Side-chain swaps in a minibinder designed against a DUF3109 family protein

The target, a DUF3109 family protein from Bacteroidota, has the sequence: MFEIHDILISDDLYERKFLCDLNSCKGACCVEGDSGAPLEEEECSKLEEIFSDVRPYMRPEGIKAVQEQGVFVVDSDNDLVTPLVNNRECAYVYFAKDGGTRCAIESAYKEGKIDWKKPISCELFPVRVTEYPTFTAVNVQFLDICESACSLGKALEIPVYKFLKDPLIKRFGKEWYTEMEKIAGG

The starting binder, 69 residues long, has the sequence: NEVERAVEEIFEELSREGEELGLSPETMEKLRKQLRKARKRTRRMGPAERLRNIYFDLAFAVEALAQRQ

Predicted complex (target, then binder):
Amino acid sequence: MFEIHDILISDDLYERKFLCDLNSCKGACCVEGDSGAPLEEEECSKLEEIFSDVRPYMRPEGIKAVQEQGVFVVDSDNDLVTPLVNNRECAYVYFAKDGGTRCAIESAYKEGKIDWKKPISCELFPVRVTEYPTFTAVNVQFLDICESACSLGKALEIPVYKFLKDPLIKRFGKEWYTEMEKIAGG
Amino acid sequence: NEVERAVEEIFEELSREGEELGLSPETMEKLRKQLRKARKRTRRMGPAERLRNIYFDLAFAVEALAQRQ
Repeated sequence: MFEIHDILISDDLYERKFLCDLNSCKGACCVEGDSGAPLEEEECSKLEEIFSDVRPYMRPEGIKAVQEQGVFVVDSDNDLVTPLVNNRECAYVYFAKDGGTRCAIESAYKEGKIDWKKPISCELFPVRVTEYPTFTAVNVQFLDICESACSLGKALEIPVYKFLKDPLIKRFGKEWYTEMEKIAGG
Repeated sequence: NEVERAVEEIFEELSREGEELGLSPETMEKLRKQLRKARKRTRRMGPAERLRNIYFDLAFAVEALAQRQ
């Protein structure tokens, strides 16, 4: 574990390497989890603003979940999260013909309909960020389903911190990321 | 249920360690919240994967808190 200012960082961000394209399994958390994706307050306001542009990419079940619960919900721990379909998958998920999971928000972004890619917690997956009163903890969550989704024909040896460079810069800034590279490398 | 009992034992041990470290009530409540989140997030995992995820999340948090002392 190493520290940059008040951010304590797991060595797994440097030491854990992906054997396959993690993008193909990032949706596993959205399908298998029983809680919505964490949202910042600004992201809740963004979802309200852009929902009409995201709706065309959503499944009917997801649209219904949003109509019944809102574009975001406050859970039993007073956290802001995305709504779920029948307490399982995220309301914004859909399933591509190739069997892959997709985010309707990200699809709208990629087609130029909106200027926001998706919640930062989703961009950071499998990195989890936890705020404590005096510091921030940055850890890597490992899911067996992500390992089983990788095939033997696709070997990528990219450390987590490099694979997630863009969302880490979005969350913590470029100067922080540069210092993280120096400490992880040294 | 063996998984739920094991989760409760993990929380009890971490709470005792938190008290020994002198963690504030606010920090202890944050740890409790992280356990609740981890239990909910892992509910559909198999027993071994679930316990591994809960243990590693909370063990990392306790290690970070100890380092900041």

The site combines strands and loops of the target. Its Met1, Leu8, Tyr132, Phe135 and Ala137 form a largely nonpolar surface, met by the binder's third helix through Phe60, Ala64 and Leu65. The target's acidic Asp34, Asp75, Asp77 and Asp79 face lysines and arginines in the binder's second helix and the following loop. At the edges, binder Arg52 pairs with target Asp144, and binder Arg68 with target Glu3 and Asp6.

All structures and binding effects described here are computed, not measured. Each mutant carries swaps in the binder and is compared with the working design, the best so far, which is initially the starting sequence.

R44N + L65E leaves predicted binding unchanged. Binder Arg44 forms a salt bridge with target Asp34 but also lies against the like-charged Arg88. Asparagine gives up both the attraction and the repulsion, which may cancel. Binder Glu65 only grazes target Phe135, on which the leucine rested, while binder Glu49, Phe56 and Phe60 pick up additional packing. The starting sequence remains the working design.

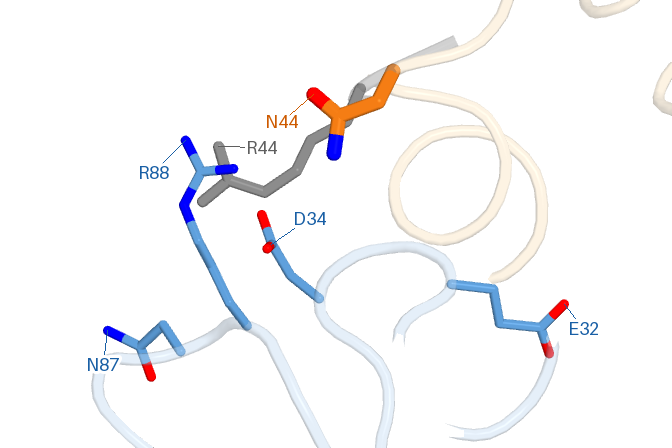
R44N near target Asp34 and Arg88, with the old side chain in gray, the new one in orange and target residues in blue. The close-ups each come from a single predicted structure, whose polar contacts are dashed; the text follows the consensus of the predictions, so the two can differ.

R43W + D57Y + Q67L gives a large predicted loss and is dropped. In the working design, binder Arg43 pairs with target Asp34, binder Asp57 sits at the fringe of target Arg128 and Asn139, and binder Gln67 lies on target Met1. The mutant cannot be placed reliably on the target, so its contacts are unknown. Putting bulky aromatics in place of charged residues may suit these polar surroundings poorly.

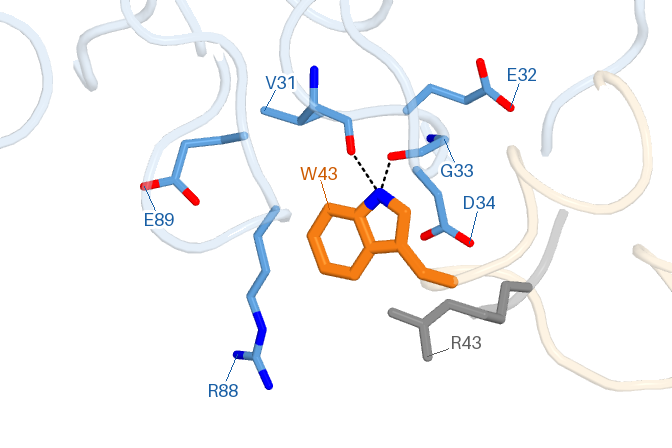
R43W beside the target loop residues Glu32, Gly33 and Asp34.

K30H + K40R + E63W ranks lower and is not kept. Binder Lys40 lies against target Ser35, whereas arginine bridges to Asp75 and Asp77. The binder's Lys37, however, loses its own hold on Asp77, so the new pairing may partly replace an old one. Binder His30 keeps contact with target Tyr132 and adds Pro133, but lacks the lysine's hydrogen bond to the Glu131 backbone. Binder Trp63 rests on target Met1, as the glutamate did.

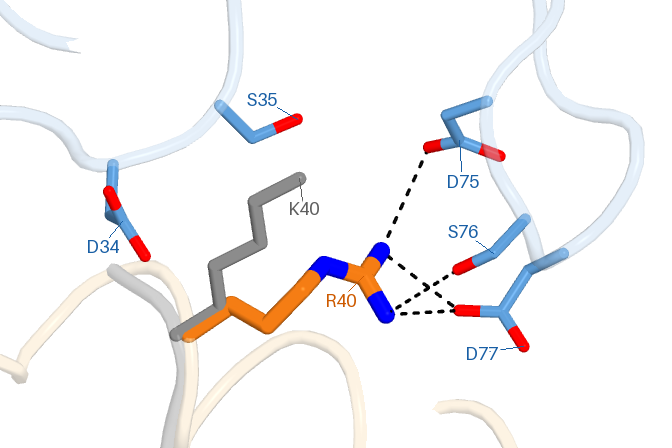
K40R with target Ser35, Asp75 and Asp77.

With E26W + R44I + F60L, computed binding goes down sharply, no dependable complex emerges, and the swaps are discarded. Binder Phe60 normally spans target Met1, Ile9, Ser10 and the strand from Ala137 to Asn139, a broad surface that the smaller leucine may fail to cover. The mutant also removes binder Arg44's salt bridge and enlarges binder position 26 beside target Pro133, so the cause is not isolated.

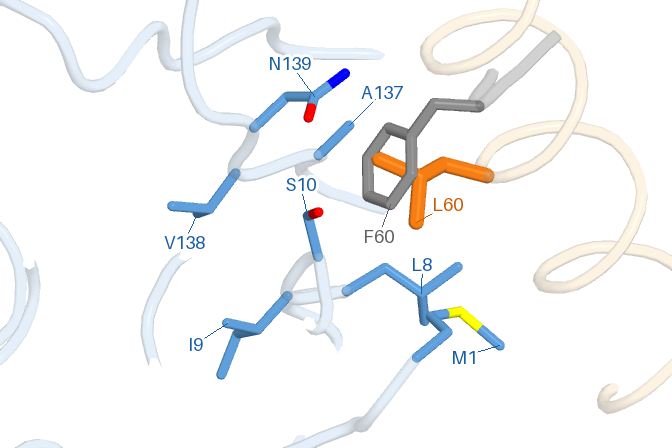
F60L with target Met1, Ile9, Ser10, Ala137, Val138 and Asn139.

M45L + N53I produces a predicted gain and becomes the working design. Binder Asn53 hydrogen-bonds to the backbone of target Phe142, while isoleucine merely brushes Gln141 and Leu143. Binder position 45 is marginal to the interface as either methionine or leucine. Elsewhere, binder Arg44 gains a hydrogen bond to the target's Asn87 backbone and binder Gln67 reaches target Leu8, though some other packing is lost. These contacts do not clearly explain the gain.

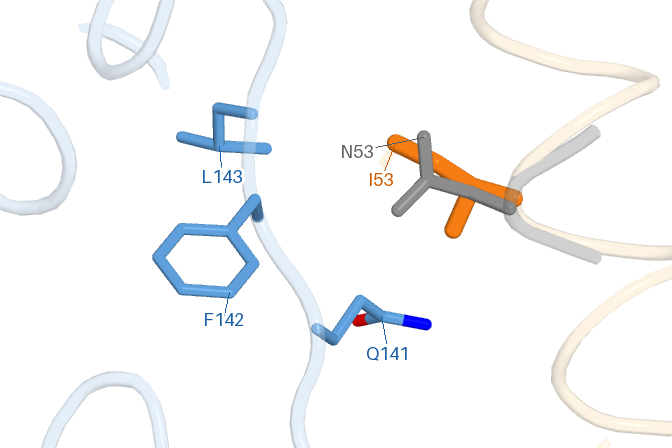
N53I next to target Gln141, Phe142 and Leu143.

Predicted binding is weaker for K37Y + R44Q + I53H, which is set aside. Binder Lys37 forms salt bridges with target Asp75, Asp77 and Asp79. Tyrosine hydrogen-bonds to Asp75 and Asp79 but brings no positive charge to this acidic cluster, a plausible cost. Binder Gln44 lets go of target Asp34, Asn87 and Arg88. Binder His53 gains packing on target Phe142, but the neighbouring Glu49 of the binder loses contact with target Asp144.

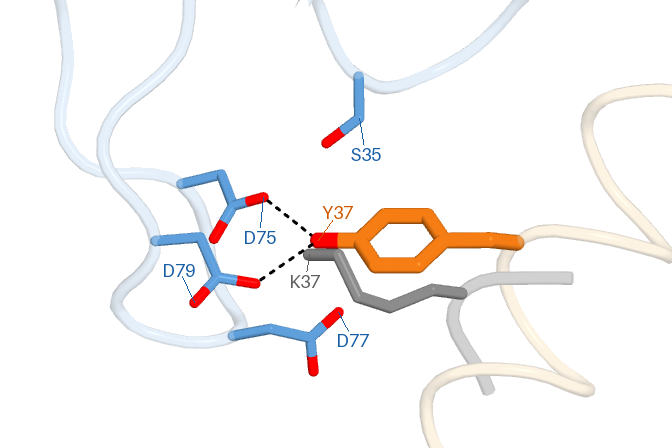
K37Y facing target Asp75, Asp77 and Asp79.

R36I + R43H + R68Y ranks far lower, with no trustworthy binding geometry, and is not carried forward. Each swap removes a binder arginine from an acidic partner on the target: Arg36 from Asp77, Arg43 from Asp34, and Arg68 from Glu3 and Asp6. Arg68 also lies along target Leu8 and Phe135 and hydrogen-bonds to the Thr134 backbone. Losing so much complementary charge is a likely explanation, although the share of each arginine is unknown.

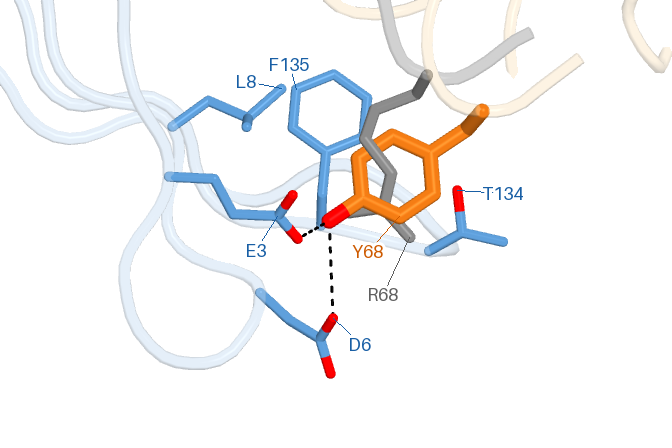
R68Y with target Glu3, Asp6, Leu8, Thr134 and Phe135.

For L45M + D57E, predicted binding is essentially unchanged, and the working design stays. Binder Asp57 now hydrogen-bonds to target Gln141, and the longer glutamate trades this for a salt bridge with Arg128. Either acid thus finds a polar partner. The restored binder Met45 makes no lasting target contact. Its apparent harmlessness hints that N53I mattered more in the earlier gain, unless D57E masks a cost.

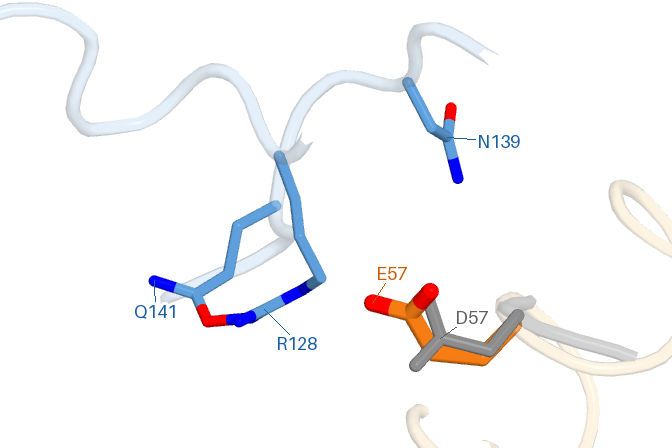
D57E with target Arg128, Asn139 and Gln141.

Q34M + D57T causes a large predicted loss and is rejected. Binder Gln34 rests on target Thr130, whereas methionine only skims Thr130 and Tyr132. Binder Thr57 loses the hydrogen bond to target Gln141 and makes just a glancing contact with Asn139. Unlike glutamate, threonine offers no negative charge near target Arg128, and its branched side chain is less suited to a helix. Either swap could contribute.

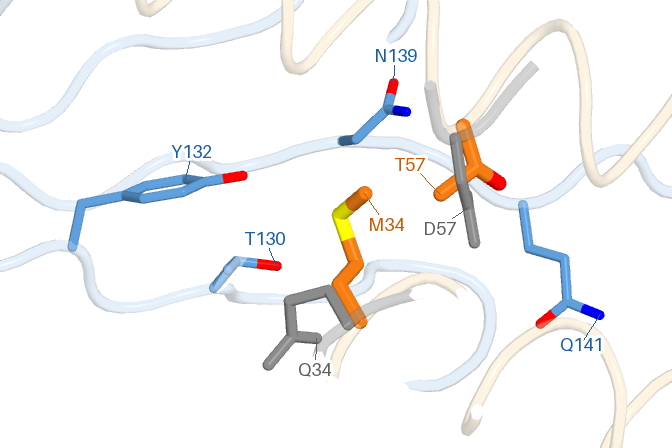
Q34M and D57T with target Thr130, Tyr132, Asn139 and Gln141.

Predicted binding is greatly reduced by K33R + F60Y, and neither swap is retained. Binder Lys33 contacts target Asp77 and pairs with Asp79, and arginine preserves its charge. Tyrosine adds only a hydroxyl to binder Phe60, but the ring lies closely against target Met1, Ser10 and Ala137 to Asn139, where there may be no room for it. The mutant's placement is too uncertain to check this.

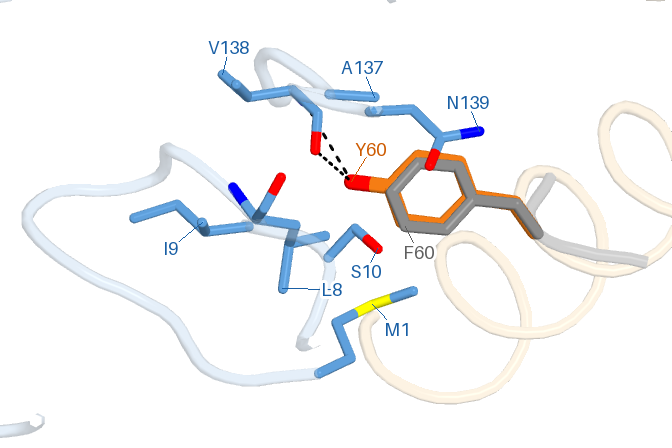
F60Y with target Met1, Ser10, Ala137, Val138 and Asn139.

E49M + D57W + A61G also ranks far lower and is abandoned, with no credible bound structure. Methionine cannot reproduce binder Glu49's side-chain hydrogen bond to the backbone of target Asp144. Tryptophan replaces binder Asp57, the partner of target Gln141, with a large neutral ring. Binder Ala61 scarcely meets target Tyr132, but glycine there could loosen the helix that carries Phe60.

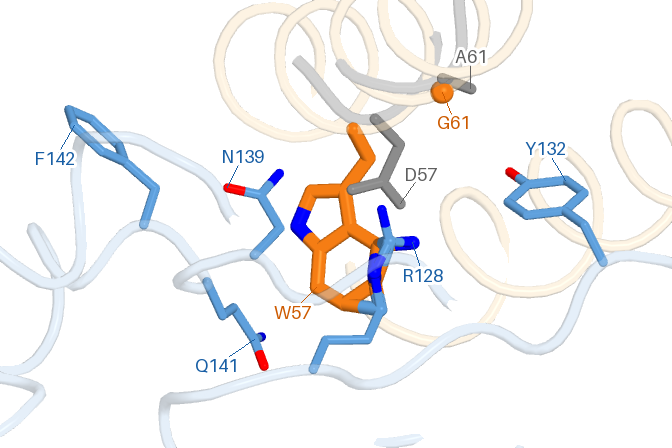
D57W and A61G with target Arg128, Tyr132, Asn139 and Gln141.

Computed binding goes down steeply with F56I + F60Q + A61Q, so the working design stands. New contacts do form: binder Ile56 meets target Phe142, which the phenylalanine did not, and binder Gln61 hydrogen-bonds to target Thr130 and Tyr132. Binder Gln60 keeps Asn139 and bonds to the target's Val140 backbone, but leaves Met1, Ser10, Ala137 and Val138. Binder Arg41 and Glu49 lose contacts too. The added hydrogen bonds seem a poor substitute for the ring's packing.

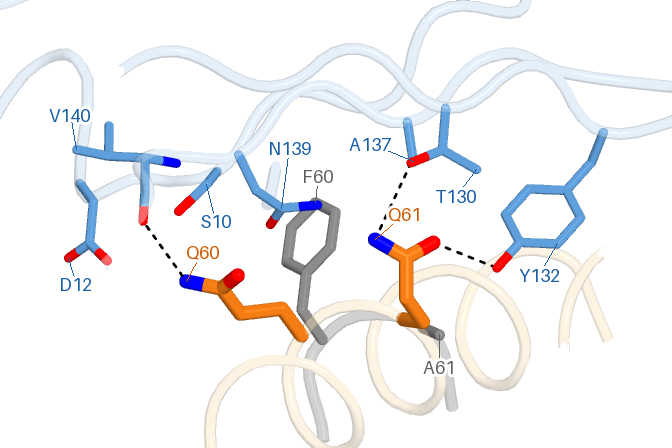
F60Q and A61Q with target Ser10, Thr130, Tyr132, Ala137, Asn139 and Val140.

G18A + Q67Y improves predicted binding, and both swaps join the working design. Binder Gln67 touches target Leu8, while the broader tyrosine covers Met1, Glu3 and Leu8, plausibly extending the nonpolar interface. Binder position 18 is away from the target, though alanine may steady the first helix, so the credit cannot be assigned. Binder Lys40 also gains a salt bridge with target Asp75, as binder Glu26 and Lys33 lose contacts.

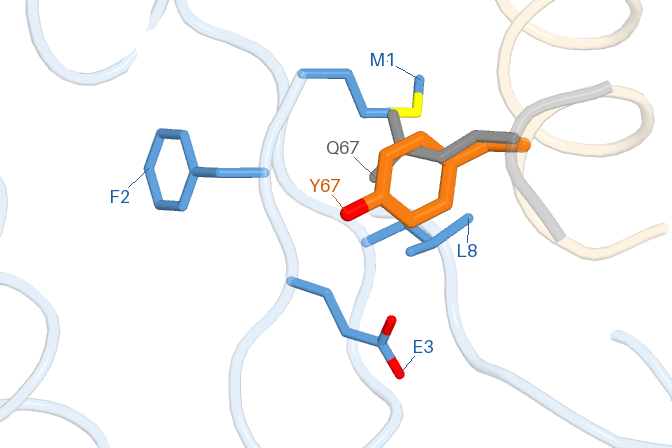
Q67Y with target Met1, Glu3 and Leu8.

A6E + D57M makes predicted binding much weaker and is not adopted. Binder position 6 has no persistent target contact before or after. Binder Met57 stays near target Gln141 without the aspartate's hydrogen bond. The binder's Lys33 and Gln34 gain contacts, while its Lys40 loses target Asp75 and its Leu65 loses target Tyr132. Loss of the acid at 57 is the likelier cause, though Glu6 could affect the binder's own fold.

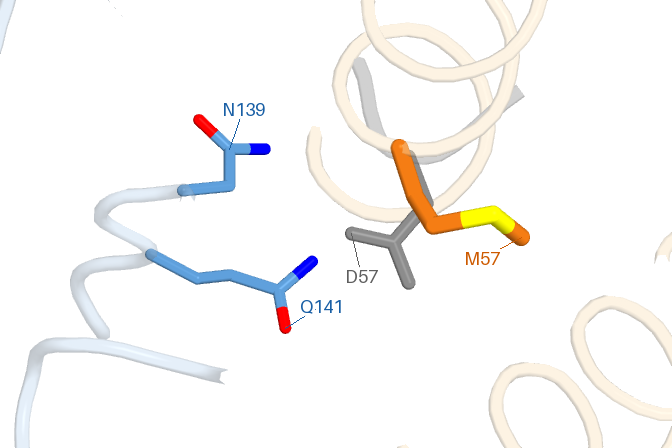
D57M beside target Asn139 and Gln141.

R52K + A64M yields a predicted loss and is left behind. Binder Lys52 preserves the arginine's salt bridge with target Asp144. Binder Met64 adds target Leu8 to the Met1 and Phe135 contacts of alanine, but binder Phe60 loses Met1. The long methionine may fit awkwardly, or lysine may hold Asp144 less well; the contacts do not settle which.

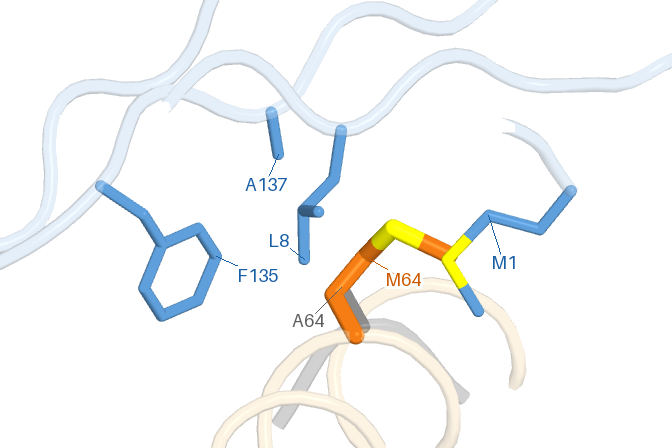
A64M with target Met1, Leu8, Phe135 and Ala137.

K30E + F56D + A64V ranks higher and becomes the working design. Binder Val64 keeps target Met1 and Phe135 and adds Leu8, Tyr132 and Ala137, suggesting that a compact, branched side chain fills this space well. Binder Phe60 again loses Met1, so that contact seems dispensable. Binder Glu30 keeps target Tyr132 but not Pro133, and binder Asp56 gives up the phenylalanine's faint contact with target Asn139. Valine is the most evident source of the gain, but is not tested alone.

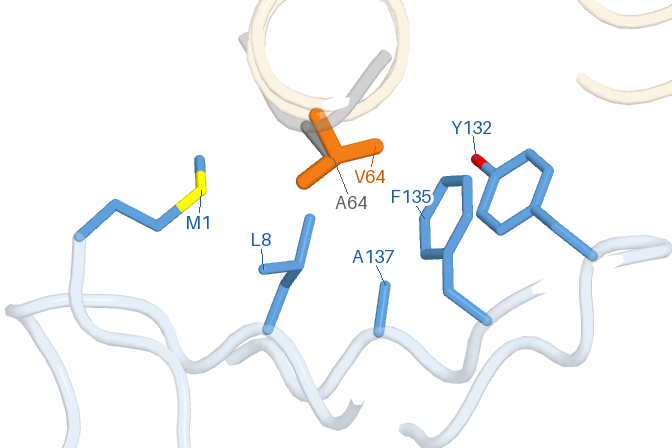
A64V with target Met1, Leu8, Tyr132, Phe135 and Ala137.

Q34H + R43M leaves predicted binding about the same and is not taken up. Binder His34 hydrogen-bonds to target Tyr132, against which the glutamine packed. Binder Met43 still lies on target Asp34 but lacks the arginine's salt bridge and its hydrogen bond to the Asn87 backbone, and binder Leu65 loses target Phe135. The charge at 43 appears expendable, unless the histidine compensates.

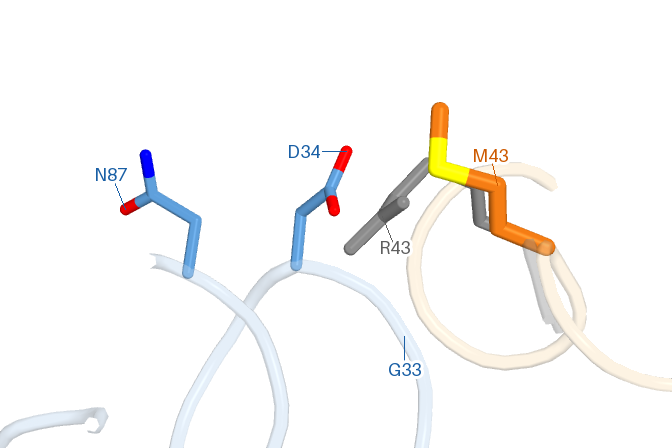
R43M with target Gly33, Asp34 and Asn87.

The best design overall carries G18A + K30E + M45L + N53I + F56D + A64V + Q67Y. It ranks far higher than the start, and its interface is predicted with confidence. Its sequence is: NEVERAVEEIFEELSREAEELGLSPETMEELRKQLRKARKRTRRLGPAERLRIIYDDLAFAVEVLAYRQ

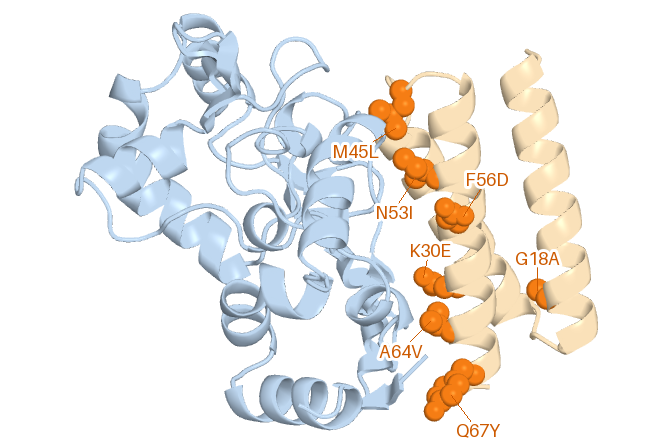
The whole final complex, with the target in pale blue, the binder in pale orange and side chains that differ from the start as orange spheres.

For this target, the predictions favor a binder whose third helix fits the nonpolar surface closely. That means phenylalanine at 60 against the target's Ala137 to Asn139 strand, compact valine at 64 among target Met1, Leu8, Tyr132, Phe135 and Ala137, and tyrosine at 67 over Met1 and Leu8. Binder position 57 favors aspartate or glutamate near target Arg128 and Gln141, and isoleucine suits position 53. Around this core, the favored design keeps positive side chains at 36, 37 and 40 for the target's Asp75, Asp77 and Asp79 cluster, at 52 for Asp144, and at 68 for Glu3 and Asp6. Binder positions 43 and 44 tolerate some neutral replacements.

The predictions argue against replacing binder Phe60, even with leucine or tyrosine, against neutral residues at 57, and against removing several basic residues at once. Because every mutant combines swaps, these preferences are inferences, best supported at positions 57 and 60, where different combinations agree.